# Antibody mutations at an acidic site on dimethylamine methyltransferase

A glutamate in a short loop stands out at this site on dimethylamine methyltransferase from Thermodesulfobacteriota: several loops of the starting antibody Fv converge on it. All structures and effects described here are predicted, and none comes from a binding measurement.

Target sequence: MTHSDAGNYKAKHPSDIKINENIAKAVEKKSIDGMITCADAEIIADALRVTMRDVGLAVDMMEIRISKCQLGLFGYSPEKMIVKPADGVSEVLEKSIREALLNGRLPCTAAWNIATQFGIPKMEVSAACEALKIKVKPCQLGAF

Starting heavy (VH) and light (VL) chains: VH: QVQLVQSGGGVVQPGRSLKLSCLASGYKIFLLVLNWVKQRPGRGLEWIGRIRGIKGIVHYNQDFKDRFTISRDKSKNTLYLQMNSLRPEDTAVYYCARSFKWRLYDWGQGTLVTVSS VL: DIQMTQSPSTLSASVGDRVTITCKASENIDDELSWYQQKPGKAPKLLIYGASSLNTGVPSRFSGSGSGTDFTLTISSLQPDDFATYYCGQNRDFPWTFGQGTKVEVK

Numbering is sequential along each chain. Antibody residues are marked heavy or light, and unmarked residues belong to the target. The glutamate is Glu63, initially held by a salt bridge from heavy Arg50, a hydrogen bond from heavy Ser99 and packing from heavy Val33 and Trp102. Each trial is compared with the parent sequence, the best design up to that point.

## Trial 1: heavy G26E + G53S

These mutations are predicted to leave binding about unchanged, and neither is kept. Heavy position 26 in CDR-H1 has no steady contact either way, while heavy Ser53 in CDR-H2 gives up the glycine's faint touch on Glu28. Heavy Arg52 gains a salt bridge to Glu28 as heavy Lys28 loses one to Glu21, so the changes may cancel.

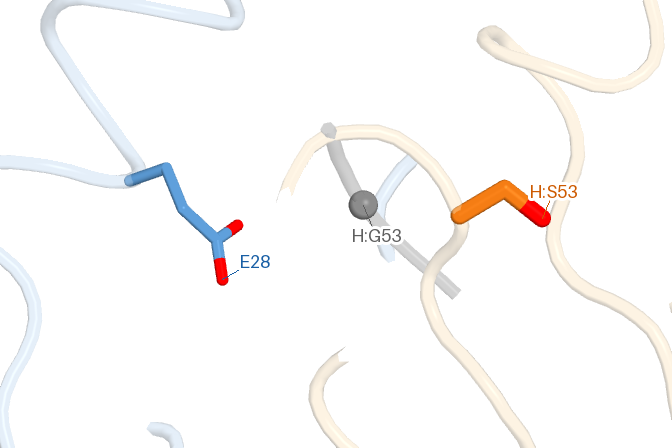
Heavy G53S near Glu28, with the old side chain gray, the new one orange and target residues blue. Here and below, any dashes link polar atoms that lie close in one sampled model; the text follows the consensus of the predictions, so the two can differ.

## Trial 2: heavy F30S + L31M + K55L + D106Y

Predicted stability stays much the same, as does the parent sequence. In CDR-H1, heavy Ser30 drops the phenylalanine's packing on Glu21, but heavy Met31 reaches both Ile19 and Glu21, perhaps compensating. Heavy Leu55 still packs on Glu28 without the lysine's backbone hydrogen bond. Heavy Tyr106 makes no steady contact.

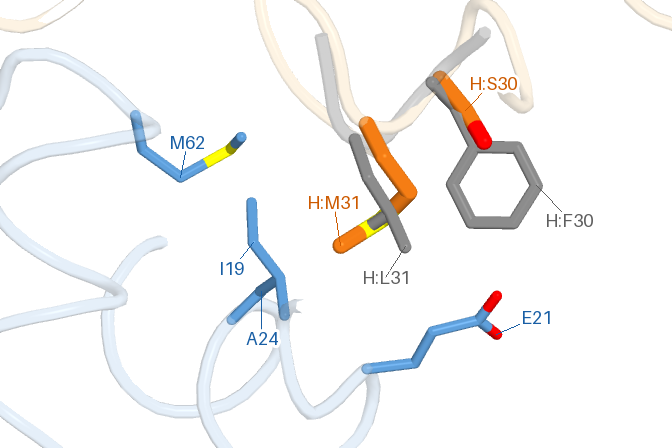
Heavy L31M and F30S with Ile19, Glu21, Ala24 and Met62.

## Trial 3: heavy F30E + V33G + D106T

This set is predicted to weaken binding and is discarded. Heavy Gly33 lacks the side chain with which valine packed against Met62 and Glu63. Heavy Glu30 loses contact with Glu21, possibly through like-charge repulsion, and heavy Thr106 loses a marginal contact with His13.

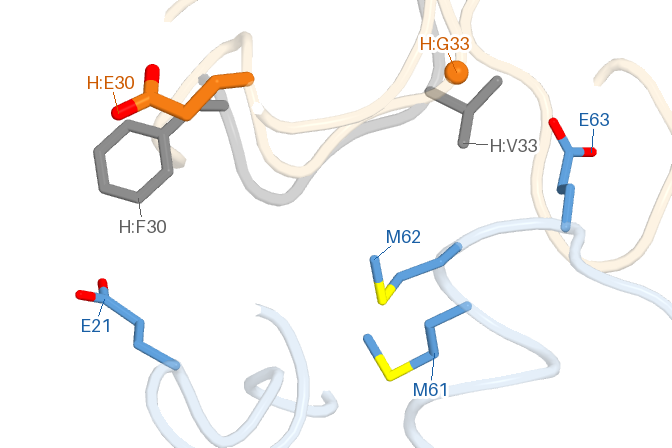
Heavy V33G and F30E with Glu21, Met61, Met62 and Glu63.

## Trial 4: heavy R52Y + I54H + R98T + S99I

Together these are predicted to destabilize the complex severely, leaving no reliable pose, and are dropped. In the parent sequence, heavy Arg52 and Ile54 lie against Ile64 and Lys25, and heavy Arg98 grazes Pro14, Ser15 and Met61. Isoleucine cannot reproduce the hydrogen bond from the heavy Ser99 hydroxyl to Glu63, one plausible cause among several.

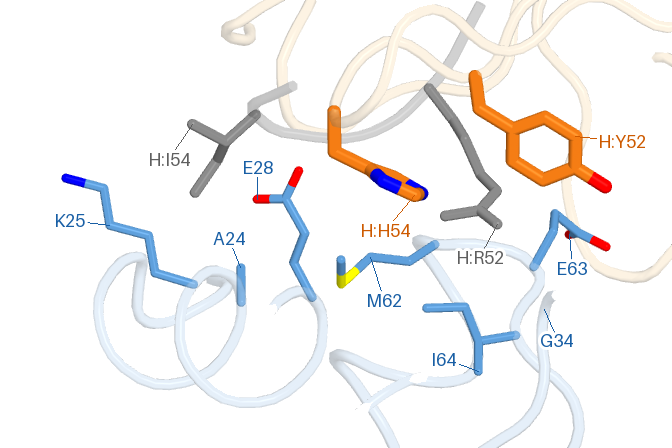
Heavy I54H and R52Y with Lys25, Glu28, Met62 and Ile64.

## Trial 5: heavy Y27V + G53A + R103N + light R92K

The combination is predicted to weaken binding, so the parent sequence stands. Heavy Tyr27 packs on Ile19 and hydrogen-bonds to its backbone; valine does neither, probably being too short. Light Lys92 loses the backbone hydrogen bond to Arg65. Heavy Ala53 and Asn103 replace residues with only marginal contacts.

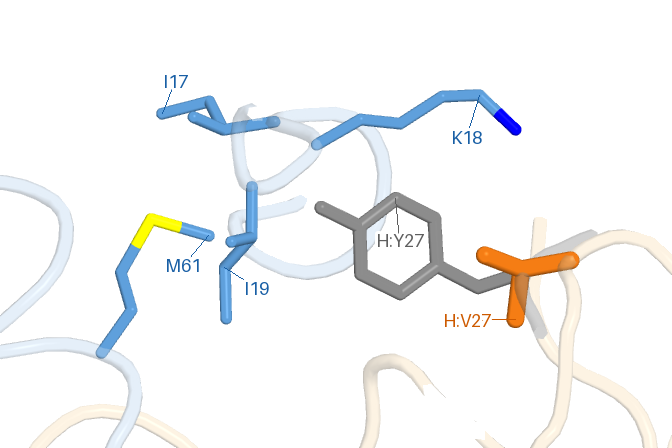
Heavy Y27V beside Ile17, Lys18, Ile19 and Met61.

## Trial 6: heavy I54R + F100Y + light E32K

A less stable complex is predicted, and the mutations are set aside. Heavy Arg54 loses the isoleucine's packing on Lys25, and light Lys32 forfeits the salt bridge to Arg65. Both bring positive charge toward basic target residues, which may outweigh the contacts that heavy Tyr100 adds with Asp60 and Glu63.

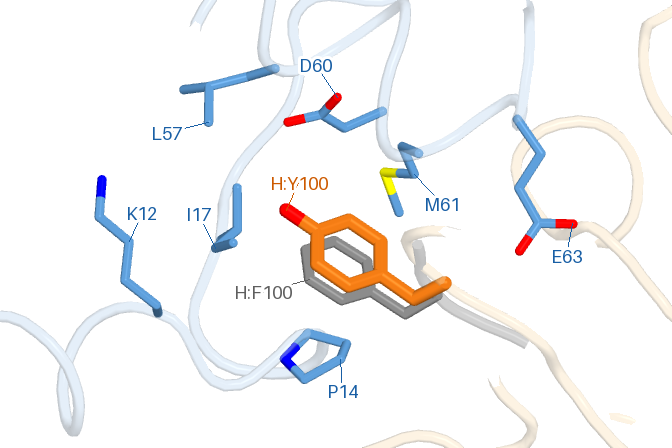
Heavy F100Y among Pro14, Ile17, Asp60 and Met61.

## Trial 7: heavy I54R + S99K + W102D

This trio is predicted to weaken binding greatly and is not retained. No dependable pose emerges, so explanations are tentative. Heavy Trp102 in CDR-H3 spans Thr2, His3 and Glu63 through Arg65, and aspartate would replace that broad surface with a small negative group near Glu63. Heavy Ser99 and Ile54 also lose the side chains that met Glu63 and Lys25.

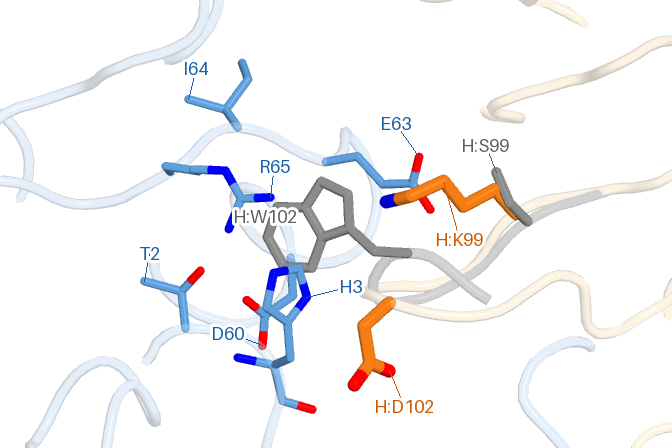
Heavy W102D and S99K laid onto the parent pose near Asp60, Glu63 and Arg65.

## Trial 8: heavy L31Q + Y105Q + light R92D

These mutations are predicted to strengthen binding and enter the parent sequence. Heavy Gln31 trades the leucine's packing on Ile19 for a hydrogen bond to its backbone and contact with Lys18. Heavy position 105 moves from His13 and Pro14 to Ser15, while heavy Tyr27 gains hydrogen bonds to the Ser15 and Asp16 backbone. Polar groups may suit this loop's available backbone. Light Asp92 keeps the backbone bond to Arg65 and removes a positive charge beside it.

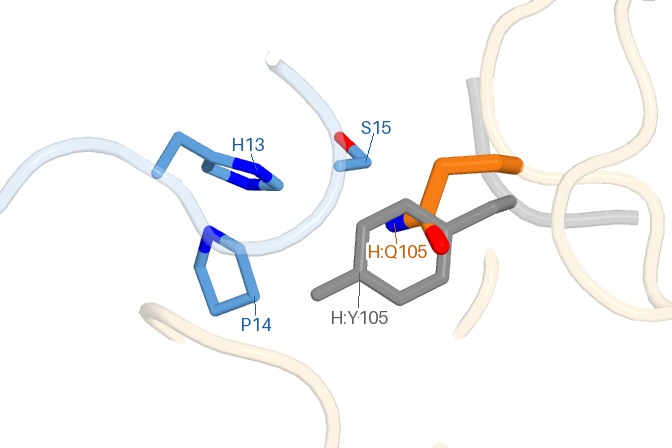
Heavy Y105Q beside His13, Pro14 and Ser15.

## Trial 9: heavy F30Y + Q31L + V33S + light E32G

Predicted binding holds roughly level, and nothing is carried forward. In a shifted pose, heavy Tyr30 and Ser33 add hydrogen bonds to Glu21 and Glu63. Heavy Leu31 exchanges its Lys18 and Ile19 contacts for packing on Asn20, and light Gly32 loses the Arg65 salt bridge. That bridge appears dispensable when other contacts compensate.

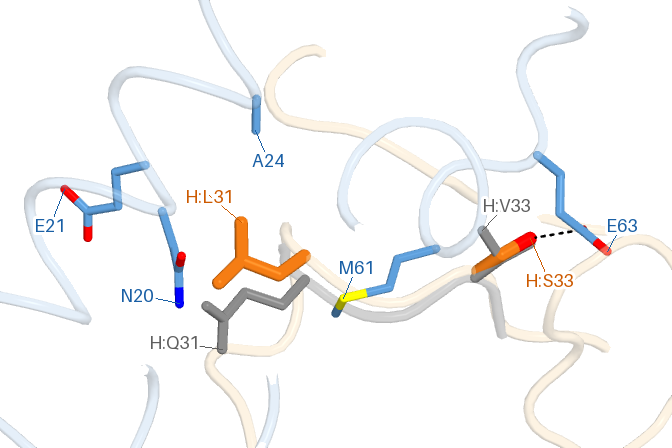
Heavy Q31L and V33S near Asn20, Glu21 and Glu63, with the old binder laid onto the new pose.

## Trial 10: heavy K101Y + D106G + light T56R

The set is predicted to destabilize the complex sharply, with no trustworthy pose, and is discarded. Heavy Lys101 rests on Asp60, where tyrosine would remove a complementary charge. Light Arg56 would crowd the place where threonine meets His13, and heavy Gly106 may loosen CDR-H3. These possibilities cannot be separated.

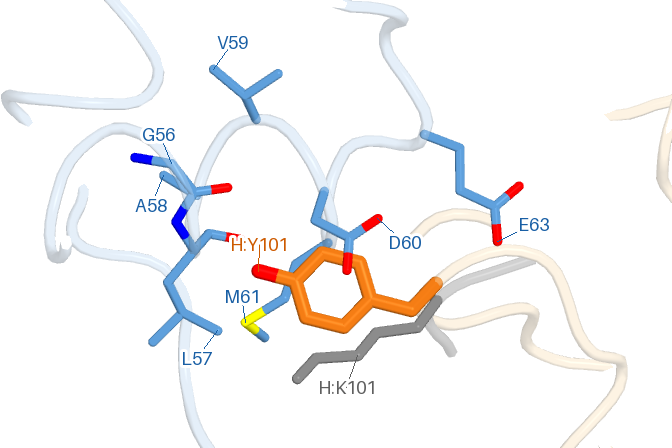
Heavy K101Y laid onto the parent pose near Leu57, Asp60 and Met61.

## Trial 11: heavy R50K + R52F + K55R

These CDR-H2 mutations are predicted to be about neutral and are not kept. Heavy Lys50 preserves the salt bridge to Glu63. Heavy Phe52 still packs on Ile64 but cannot hydrogen-bond to the Met62 backbone, a loss perhaps offset by the new salt bridge from heavy Arg55 to Glu28.

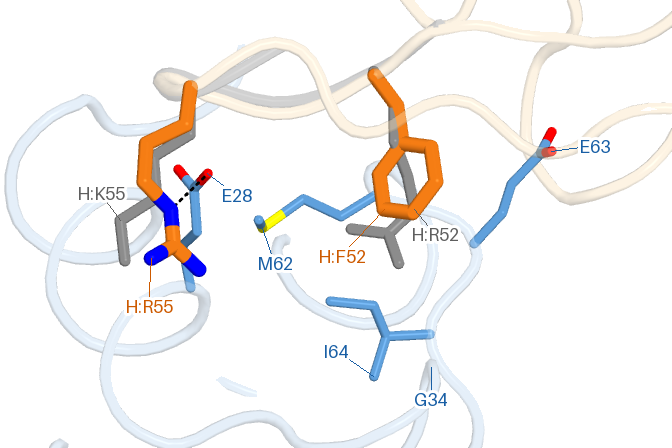
Heavy R52F and K55R with Glu28, Met62 and Ile64.

## Trial 12: heavy G53P + S99L

Much weaker binding is predicted for this pair, which yields no credible pose and is dropped. Heavy Gly53 only brushes Glu28 and Met62, but proline could distort CDR-H2. Heavy Leu99 cannot hydrogen-bond to Glu63 as serine does. Isoleucine, lysine and leucine here all accompany a lost pose, suggesting a need for something small and polar, though none is tested alone.

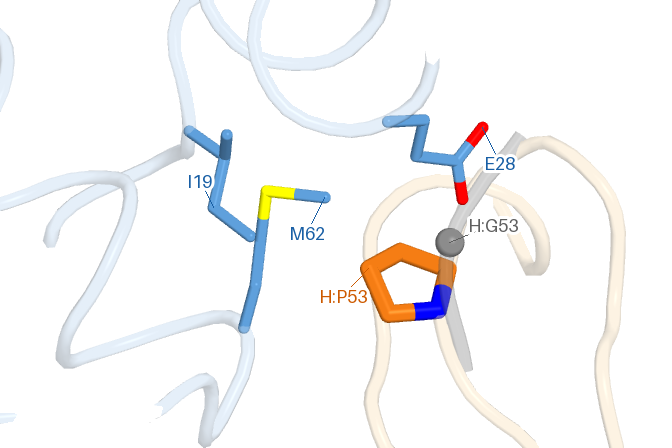
Heavy G53P laid onto the parent pose near Ile19, Glu28 and Met62.

## Trial 13: heavy F30S + I57T

The pair is predicted to stabilize the complex and joins the parent sequence. Heavy Ser30 hydrogen-bonds to Glu21 where phenylalanine only packed, and heavy Thr57 turns a faint contact with Glu28 into a hydrogen bond. Heavy Arg52 also gains a salt bridge to Glu28. Small hydroxyl donors appear to suit these helix carboxylates, although heavy Ser30 makes no such bond in trial 2, so context matters.

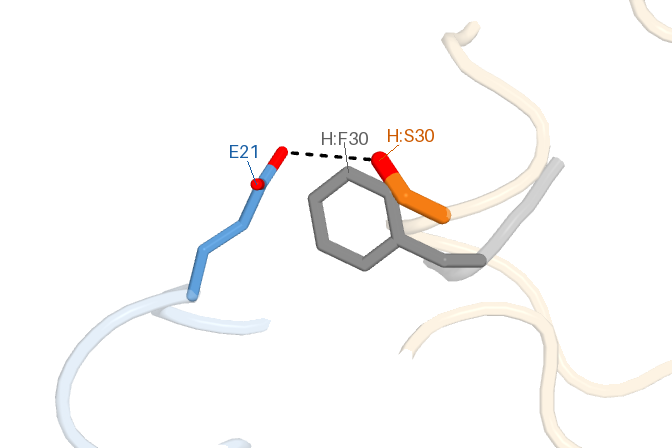
Heavy F30S beside Glu21.

## Trial 14: heavy G26N + Y27F + V58T + light W96K

This combination is predicted to strengthen binding and becomes the parent sequence. In CDR-L3, light Lys96 replaces the tryptophan's packing on Glu63 with a salt bridge, a plausible source of the gain. Heavy Phe27 sheds the tyrosine's hydrogen bonds to Asp16 but still packs on Asp16 and Lys18. Heavy Asn26 grazes Lys18, and heavy Thr58 makes no steady contact. Elsewhere, heavy Arg98 gains a hydrogen bond to the Ile17 backbone.

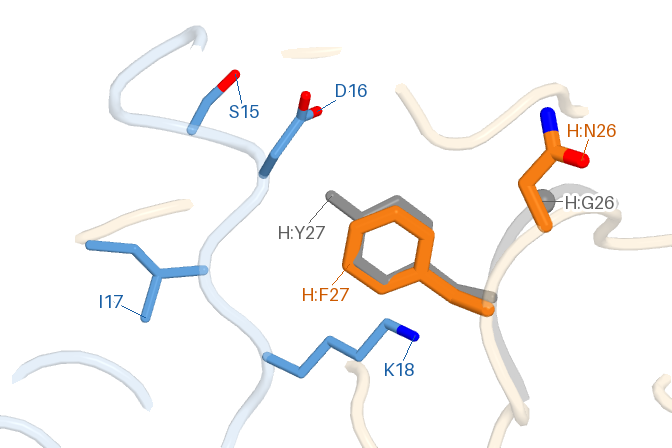
Heavy Y27F and G26N along Ser15, Asp16, Ile17 and Lys18.

## Trial 15: heavy S30M + R52K + F100Y + K101R

Together these are predicted to weaken binding substantially and are rejected. Heavy Met30 loses the Glu21 hydrogen bond, and heavy Lys52 loses the Glu28 salt bridge and Ile64 packing. Heavy Tyr100 gives up Ile17 while bonding to the Pro14 backbone. Heavy Arg101 gains a salt bridge to Asp60, apparently too little to compensate.

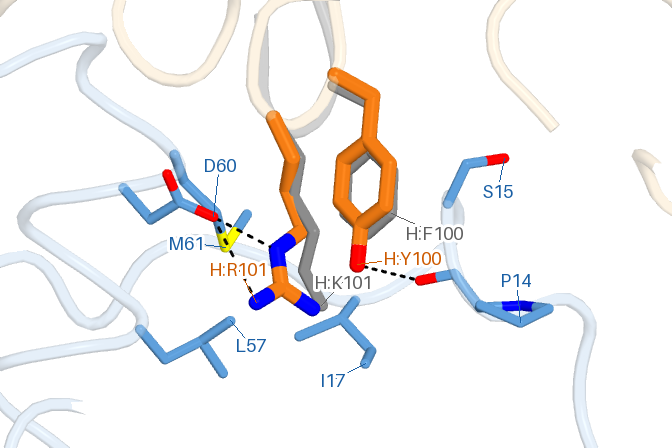
Heavy F100Y and K101R with Pro14, Ile17, Leu57 and Asp60.

## Trial 16: heavy T57H + K101F + light F94I

These mutations are predicted to destabilize the complex markedly, so the parent sequence remains. Heavy His57 loses the Glu28 hydrogen bond, and light Ile94 loses the phenylalanine's packing on Glu63. Heavy Phe101 extends from Asp60 to Ile17, Leu57 and Met61, but the pose shifts and heavy Phe27 leaves Asp16 and Lys18. Extra packing in one place may disturb the wider fit.

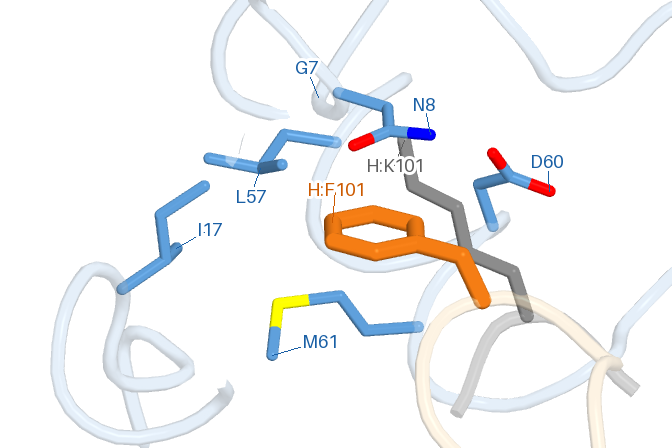
Heavy K101F among Ile17, Leu57, Asp60 and Met61.

## Trial 17: heavy F27V + S30N + R98K + light D92S

This set is predicted to weaken binding and is not kept. Heavy Val27 again makes no steady contact, and heavy Asn30 loses the Glu21 hydrogen bond. Heavy Lys98 bonds to the Ser15 backbone alone, whereas the branched head of arginine also reaches Ile17. Light Ser92 retains the Arg65 bond, which uses its backbone.

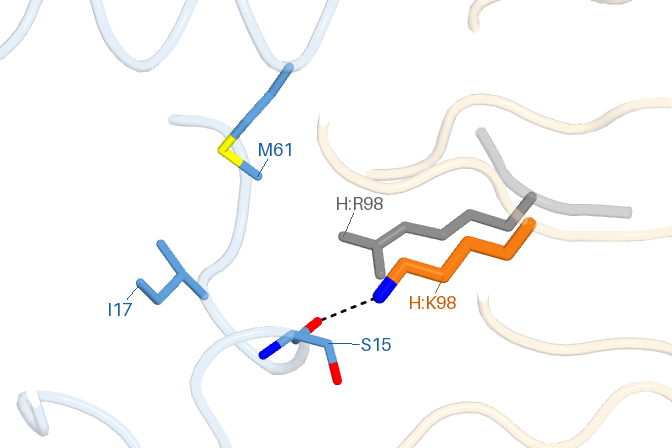
Heavy R98K with Ser15, Ile17 and Met61.

## The resulting design

The best design comes from trial 14 and carries heavy G26N + Y27F + F30S + L31Q + I57T + V58T + Y105Q and light R92D + W96K. It is predicted to bind far more strongly than the start, with a confidently modelled interface.

Final sequences: VH: QVQLVQSGGGVVQPGRSLKLSCLASNFKISQLVLNWVKQRPGRGLEWIGRIRGIKGTTHYNQDFKDRFTISRDKSKNTLYLQMNSLRPEDTAVYYCARSFKWRLQDWGQGTLVTVSS VL: DIQMTQSPSTLSASVGDRVTITCKASENIDDELSWYQQKPGKAPKLLIYGASSLNTGVPSRFSGSGSGTDFTLTISSLQPDDFATYYCGQNDDFPKTFGQGTKVEVK

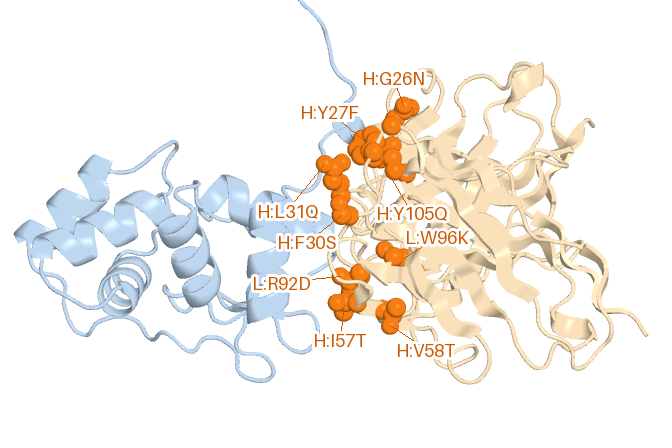
The whole final complex, with the target pale blue, the binder pale orange and side chains that differ from the start as orange spheres.

## What the target wants

The predictions favor matching the acidic surface with hydrogen-bond donors and positive charges. Glu63 takes a small hydroxyl at heavy 99 and a lysine at light 96. Glu21 and Glu28 suit heavy Ser30, Gln31 and Thr57, supported by heavy Lys28 and Arg52. Heavy Arg98 holds the Ser15 and Ile17 backbone, and acidic light residues 32 and 92 meet Arg65.

Packing is favored from an aromatic ring at heavy 27, along with heavy Val33, Ile54, Phe100 and Trp102 and light Phe94.

The predictions argue against enlarging heavy Ser99, shrinking heavy 27 to valine, replacing heavy Ile54 or Lys101, and putting a positive charge at light 32. Because every trial combines mutations, these single-position preferences remain inferences.